An arginine, one of a neighbouring pair on a helix, sits at the edge of a leucine-rich site on the target, a transcriptional regulator from Thermodesulfobacteriota. The binder is an antibody Fv, numbered sequentially along each chain. All structures and effects described here come from computation, and none from experiment.

Target sequence: MSQRAVEHCIGRLITDDQFRRMAGVSLSRACLQAGIDLTPAEINLLSLLDLGSLAQVSLCLDPGLHRTARRVGQ

Starting design: VH: QVQLQQPGTELVKPGASVKLSCKASGYDFNMHEMHWVKQRPGQGLEWIGHILALLDLINYNEKFKRMATLTVDKSSSTAYMQLSSLTSEDSAVYYCARAKAGMAGAMDYWGQGTSVTVSS VL: EIQMTQTTSSLSASLGDRVTISCRASQDILEYLNWYQQKPDGTVKLLIYYTDVLYSGVPSRFSGSGSGTDYSLTISNLEQEDIATYFCQQKLSLSSTFGGGTKLEIK

Co-folded model of the target and the binder:
Amino acid sequence: MSQRAVEHCIGRLITDDQFRRMAGVSLSRACLQAGIDLTPAEINLLSLLDLGSLAQVSLCLDPGLHRTARRVGQ
Amino acid sequence: QVQLQQPGTELVKPGASVKLSCKASGYDFNMHEMHWVKQRPGQGLEWIGHILALLDLINYNEKFKRMATLTVDKSSSTAYMQLSSLTSEDSAVYYCARAKAGMAGAMDYWGQGTSVTVSS
Amino acid sequence: EIQMTQTTSSLSASLGDRVTISCRASQDILEYLNWYQQKPDGTVKLLIYYTDVLYSGVPSRFSGSGSGTDYSLTISNLEQEDIATYFCQQKLSLSSTFGGGTKLEIK
């Protein structure tokens, strides 16, 4: 159960600019709003991820993998 | 209550080394990055590097890589920075600061700084 | 490395004024921009992170804005305690950099 939630959270941090911005303020609140059910220990550990690095990875992804309007022209 | 305690002053001779301490309290030391910042008199802030105690993960500013060494003692919640081969250009205040991921790497608590004076 | 520039090194304003302090990055920093206040005694505090998020306990007269390479800190209704030097910091890259600082004095 938690494995799928951890995978979902990491995926959203890379593919969803708005989720990543919310996580920069509070990962716990971002997960609650997105319906991602993580334990407090999991939230603390995932909060160690470097959001700037994830944002840079996100810029390199195929636009079709983004959850936002960046999929223009499909 | 988060506190970062640093000694106030250090006097060092040119060519010597100094080991600066930053004792943390009031939070889970292992789960937060500790950053080090240099400020020369009347000048701005320079980032030296950081260490994440949980993973022993260290990143340095390339400018400081040859002279600065970051370590931690997890049992005493204390971060250390050793500065080697000191010159007068290294006379500065050195701050430690806690950062937490999830706040865009912002440094939300700072020590009072240690004033290092390198003199003959 | 990403260069951060605060072209105004010092400025003077009156109590109650509204001031804006500018910060420019050498490349797009994707809004990963923080603001710090350093008091004359050397005490450093976080004011704003991620461009416009006010840190807990910071007065609401502080606000941030910007995108791309251009960012600013705005202080409305200046108070005596706002005498300080203000630094921006980019945290997009692991090798973080600070602006040169803007010293604010109240006349």
């Amino acid at each position: 159960m938690s494995q799928r939630a951890v995978e979902h959270c990491i995926g959203r941090l890379i593919t969803d600019d708005q989720f990543r911005r919310m996580a920069g303020v509070s990962l716990s609140r971002a997960c609650l709003q997105a319906g991602i059910d993580l334990t407090p220990a999991e939230i603390n550990l995932l909060s160690l991820l470097d959001l700037g690095s994830l944002a840079q990875v996100s810029l390199c992804l195929d636009p079709g993998l983004h959850r936002t309007a960046r999929r223009v022209g499909q | 209550q988060v506190q970062l305690q640093q000694p106030g002053t250090e006097l060092v001779k040119p060519g010597a080394s100094v080991k600066l301490s930053c004792k943390a309290s009031g939070y889970d030391f292992n789960m937060h990055e500790m950053h080090w910042v240099k400020q020369r008199p009347g000048q701005g802030l320079e980032w030296i590097g950081h260490i994440l105690a949980l993973l022993d993960l260290i990143n340095y500013n390339e400018k400081f890589k040859r002279m600065a060494t970051l370590t931690v003692d997890k049992s005493s919640s204390t971060a250390y920075m050793q500065l080697s081969s000191l010159t007068s250009e290294d006379s500065a205040v050195y701050y430690c600061a806690r950062a937490k991921a999830g706040m865009a790497g912002a440094m939300d608590y700072w020590g009072q700084g240690t004033s290092v004076t390198v003199s003959s | 490395e990403i260069q951060m520039t605060q072209t105004t090194s010092s400025l003077s304003a009156s109590l109650g004024d509204r001031v804006t302090i500018s910060c420019r990055a050498s490349q797009d920093i994707l809004e990963y921009l923080n603001w710090y206040q350093q008091k004359p005694d050397g005490t450093v505090k976080l004011l704003i992170y991620y461009t416009d998020v006010l840190y807990s306990g910071v007065p609401s007269r502080f606000s941030g804005s910007g995108s791309g390479t251009d960012y600013s800190l705005t202080i409305s209704n200046l108070e005596q305690e706002d005498i300080a030097t203000y630094f921006c910091q980019q945290k997009l890259s692991l090798s973080s950099t600070f602006g040169g600082g803007t010293k604010l004095e109240i006349k």

The light chain begins against target Arg21, Val25 and the stretch from Asp50 to Leu59, while the heavy chain meets Gly24, Val25, Asn44, Leu45 and Leu48. Each round mutates the running best, initially this design.

Round 1 combines light Tyr50Arg and light Leu92Phe. Tyr50 rests against target Arg21, while Leu92 contacts target Gly52 and Gln56 and hydrogen-bonds to the latter through its backbone. The variant is predicted to bind far worse, with no reliable placement. Charge repulsion from Arg21 or crowding by the new ring could be responsible.

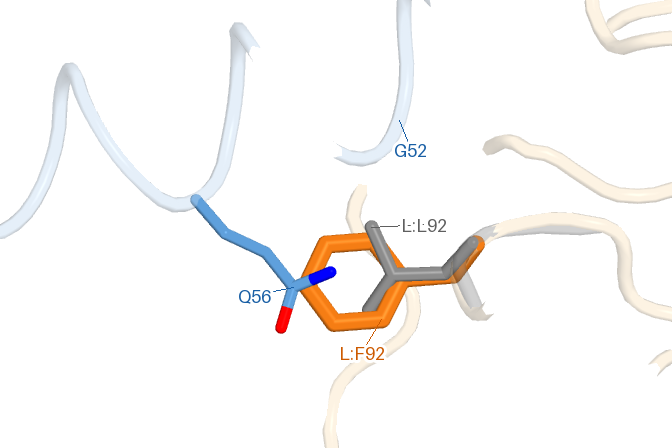
Light Leu92Phe, overlaid on the earlier pose near target Gly52 and Gln56, with the old side chain gray, the new one orange and target residues blue. These views use one predicted model apiece and draw its polar contacts as dashes; the discussion ignores those that don't recur across predictions.

Round 2 pairs light Leu30Phe, at a residue lying on target Ala55 and Leu59, with light Leu92Ser, beside Gly52 and Gln56. It comes out far behind in the prediction, and its binding mode is uncertain. Both leucines cover the same helix, whose fit may suffer when one grows and the other shrinks.

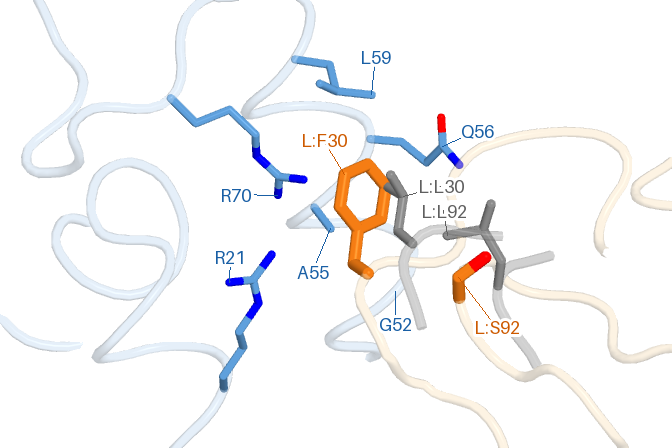
Light Leu92Ser and Leu30Phe, with target residues including Gly52, Ala55, Gln56 and Leu59.

In round 3, heavy Met31Ser replaces a side chain touching target Asn44, Leu45 and Leu48, and light Ser93Leu replaces one that grazes Gln56. Predicted binding is much worse, without a dependable pose. Serine may be too small and polar to cover the two leucines, although the mutations cannot be separated.

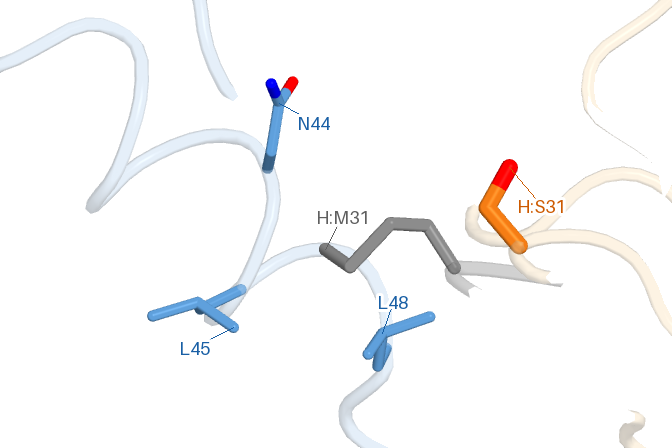
Heavy Met31Ser near target Asn44, Leu45 and Leu48.

Round 4 introduces heavy Leu54Trp and light Val53Leu. Leu54 only brushes target Leu45 and Leu48, and Val53 sits against Val25. The pair falls far behind in the prediction. No trustworthy complex emerges, so crowding by either larger side chain remains a conjecture.

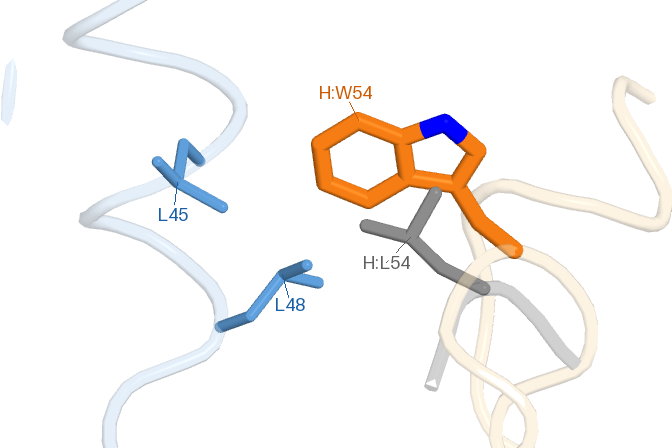
Heavy Leu54Trp near target Leu45 and Leu48.

Round 5 tests heavy Met31Tyr, over target Asn44, Leu45 and Leu48, with light Leu92Arg, at Gly52 and Gln56. This design is predicted to bind far worse and has no convincing pose. Each mutation brings a polar group to a nonpolar contact. Three different replacements of Leu92 have now accompanied large losses, though never alone.

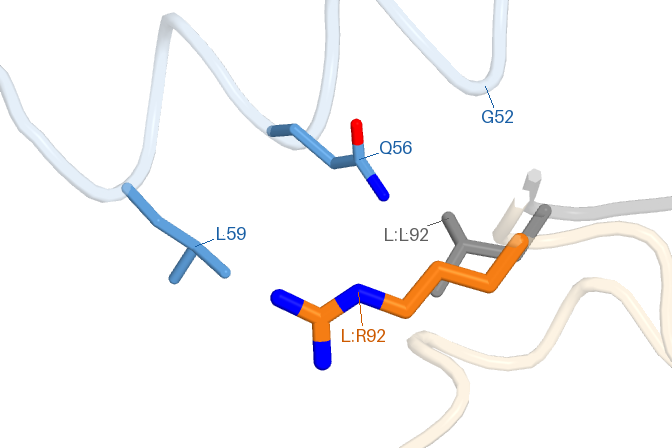
Light Leu92Arg near target Gly52, Gln56 and Leu59.

Round 6 joins light Leu30Met, on target Ala55 and Leu59, to light Tyr50Arg, against Arg21. The prediction puts it far behind, with its placement unresolved. The recurrence of Arg50 is consistent with repulsion, but both replacements of Leu30 also belong to large losses.

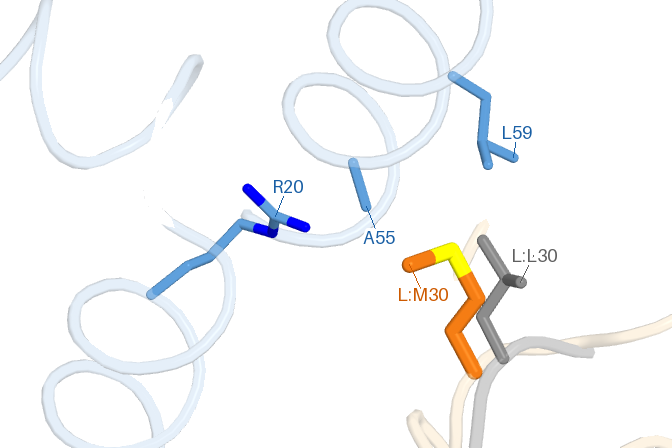
Light Leu30Met near target Arg20, Ala55 and Leu59.

Round 7 makes heavy Met103Leu and light Tyr50Phe. Met103 shares a backbone hydrogen bond with target Gly24, and Tyr50 leans on Arg21. Predicted binding is about the same, and the starting design stays. Both new residues touch those partners only lightly, suggesting that neither the hydrogen bond nor the tyrosine hydroxyl is essential.

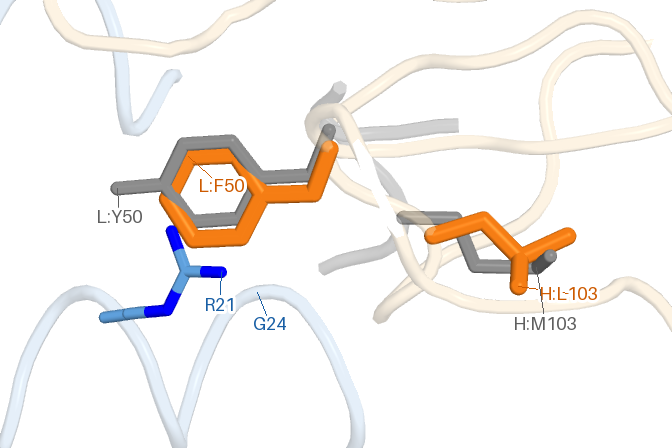
Heavy Met103Leu and light Tyr50Phe with target Arg21 and Gly24.

Round 8 combines light Tyr50Val, again at target Arg21, with light Leu94Tyr, whose leucine contacts Asp50. The variant is predicted to bind worse. Val50 still meets Arg21 and makes a backbone hydrogen bond to it, while Tyr94 merely skims Asp50 and Ser53. Losing the ring at 50 or loosening the contact at 94 may account for the drop.

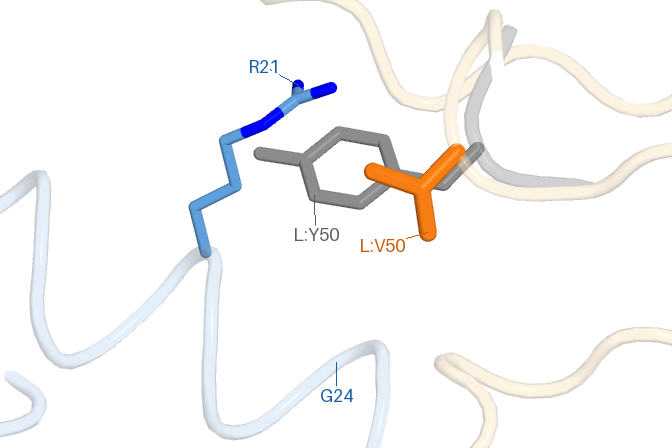
Light Tyr50Val near target Arg21 and Gly24.

Round 9 brings heavy Met31Phe, over target Asn44, Leu45 and Leu48, and heavy Gly102Ile, where glycine shares a backbone hydrogen bond with Val25. The pair comes out ahead in the prediction and becomes the running best. Phe31 keeps all three contacts, offering bulk without tyrosine's hydroxyl. Ile102 lies against target Ser47 and Leu51, and its backbone now bonds to those of Ser47 and Leu49. More nonpolar burial plausibly helps, but neither mutation can take sole credit.

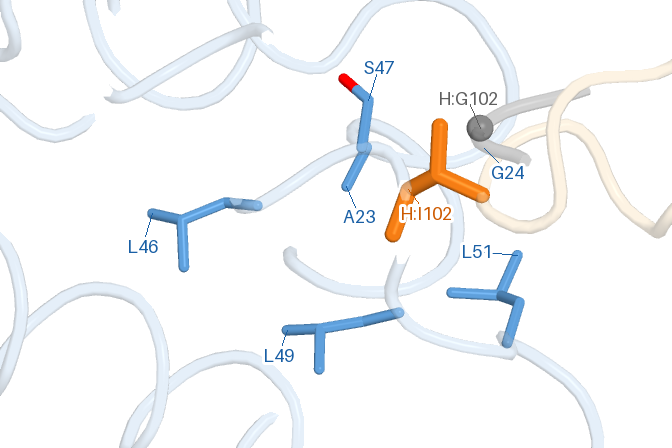
Heavy Gly102Ile among target residues including Ser47, Leu49 and Leu51.

Round 10 applies heavy Ile102Ser, at those Ser47, Leu49 and Leu51 contacts, and light Tyr49Thr, at a framework residue hydrogen-bonded to the target Val25 backbone. It is predicted to bind worse. Ser102 only grazes target Ala23, Gly24, Val25 and Ser47, and Thr49 has no stable contact. Heavy Met103 regains its bond to Gly24, apparently too little to offset the lost interactions.

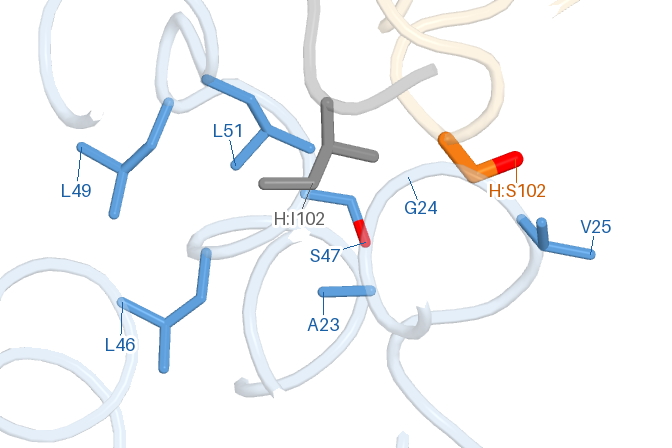
Heavy Ile102Ser among target residues including Ala23, Gly24, Val25 and Ser47.

Round 11 tests light Glu31Leu alone, at a salt bridge with target Arg21. The variant comes out level in the prediction and is not kept. Leu31 hardly reaches the arginine, so the bridge seems to contribute little, as is common for ion pairs exposed to water.

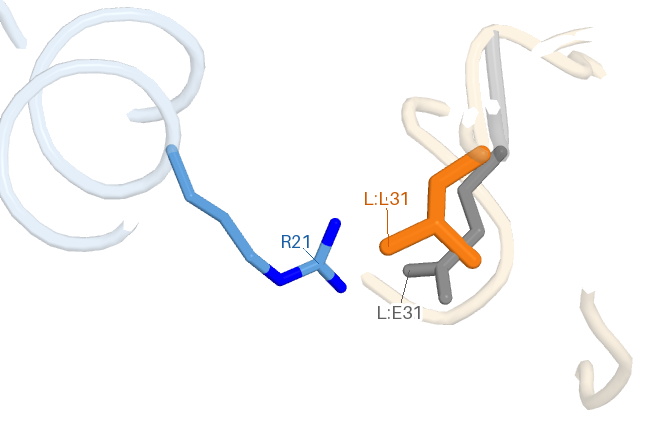
Light Glu31Leu beside target Arg21.

Round 12 is light Tyr32Phe. The tyrosine covers target Leu51, Gly52 and Ala55 and hydrogen-bonds to the Leu51 backbone. The variant is predicted to bind better and is carried forward. Phe32 retains all three packing contacts without the bond. On this nonpolar patch, stripping water from the hydroxyl may cost more than its hydrogen bond returns.

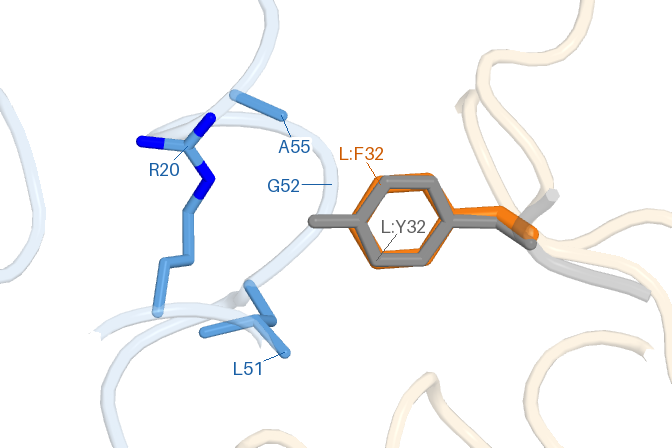
Light Tyr32Phe with target Arg20, Leu51, Gly52 and Ala55.

Round 13 pairs heavy Leu54Ile, in faint contact with target Leu45 and Leu48, with light Asp52Lys, at a salt bridge to Arg21. The prediction is essentially unchanged, as is the running best. Ile54 brushes Leu48, Lys52 puts positive charge near Arg21, and heavy Ala101 loses its contact with Leu48. The contacts do not explain this tolerance.

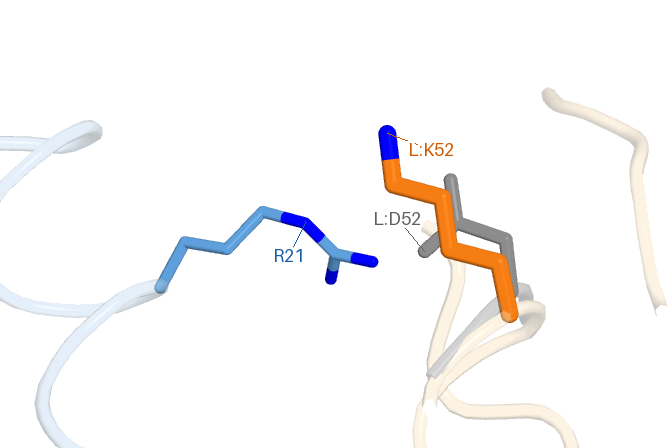
Light Asp52Lys beside target Arg21.

Round 14 makes light Tyr49Asn, where tyrosine rests on target Val25 and bonds to its backbone. It is predicted to bind about equally well and is set aside. Asn49 bonds to the Gly24 backbone instead, and heavy Ala101 again leaves Leu48. The ring thus appears dispensable, which points toward Ile102Ser as the costlier mutation in round 10.

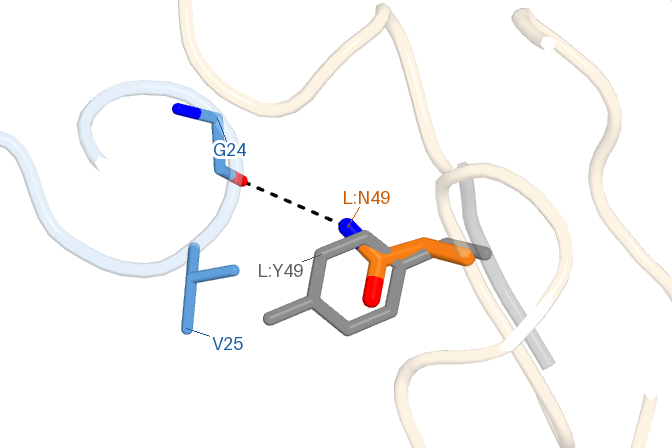
Light Tyr49Asn near target Gly24 and Val25.

Round 15 combines heavy Ala101Val, on target Leu48, with light Glu31Leu, at the Arg21 salt bridge. It comes out ahead in the prediction, and both mutations are kept. Val101 reaches Asp50 as well as Leu48, and Leu31 now lies against Arg21. Heavy Ile102 loses its bond to Leu49, and light Tyr49 lets go of Val25. Because Glu31Leu alone was neutral in an earlier design, fuller packing by valine is the likelier cause, though the two may cooperate.

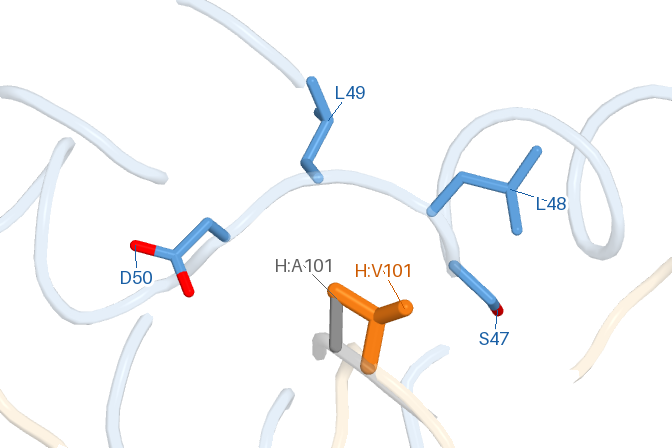
Heavy Ala101Val with target Ser47, Leu48, Leu49 and Asp50.

Round 16 tests light Leu94Phe, where leucine now only skirts target Asp50 and Ser53. The prediction shows no appreciable difference, and leucine stays. Phe94 settles against Asp50 and light Leu30 gains contact with Gln56, but light Leu92 loses its backbone bond to Gln56. These changes may cancel.

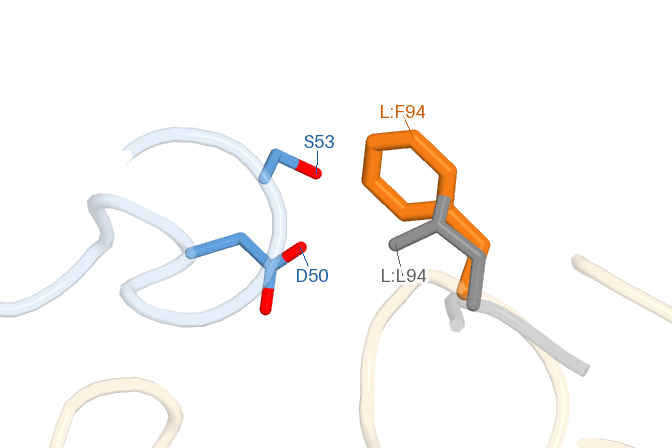
Light Leu94Phe near target Asp50 and Ser53.

The best design overall comes from round 15 and carries heavy Met31Phe, Ala101Val and Gly102Ile with light Glu31Leu and Tyr32Phe. It is predicted to bind far better than the start, with a confidently modelled interface.

Final design: VH: QVQLQQPGTELVKPGASVKLSCKASGYDFNFHEMHWVKQRPGQGLEWIGHILALLDLINYNEKFKRMATLTVDKSSSTAYMQLSSLTSEDSAVYYCARAKVIMAGAMDYWGQGTSVTVSS VL: EIQMTQTTSSLSASLGDRVTISCRASQDILLFLNWYQQKPDGTVKLLIYYTDVLYSGVPSRFSGSGSGTDYSLTISNLEQEDIATYFCQQKLSLSSTFGGGTKLEIK

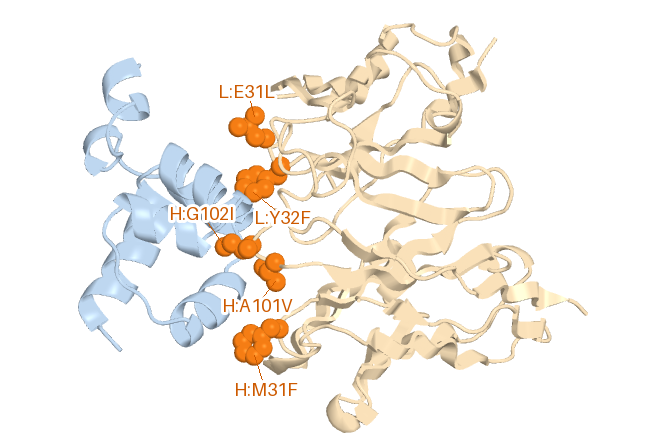
The final complex, with the target pale blue, the binder pale orange and side chains that differ from the start as orange spheres.

For this target, the predictions favor well-fitted nonpolar side chains over the leucine-rich surface. On the heavy chain, these are Phe31 on target Asn44, Leu45 and Leu48, with Leu52 also on Leu48, and branched Val101 and Ile102 along Ser47 to Leu51. On the light chain, they favor phenylalanine over tyrosine at 32, the only gain traced to a single mutation, and keeping Leu30 and Leu92 on the helix from target Gly52 to Leu59. An aromatic ring at light 50 suits target Arg21, whose salt bridges appear individually dispensable. The bridge from light Lys91 to target Asp50 persists but is untested.

The predictions disfavor arginine at light 50, serine or tyrosine at heavy 31, serine at heavy 102, replacement of light Leu30 or Leu92, and enlarging heavy 54 and light 53 together. Each of these cautions rests on paired mutations, so individual blame remains uncertain.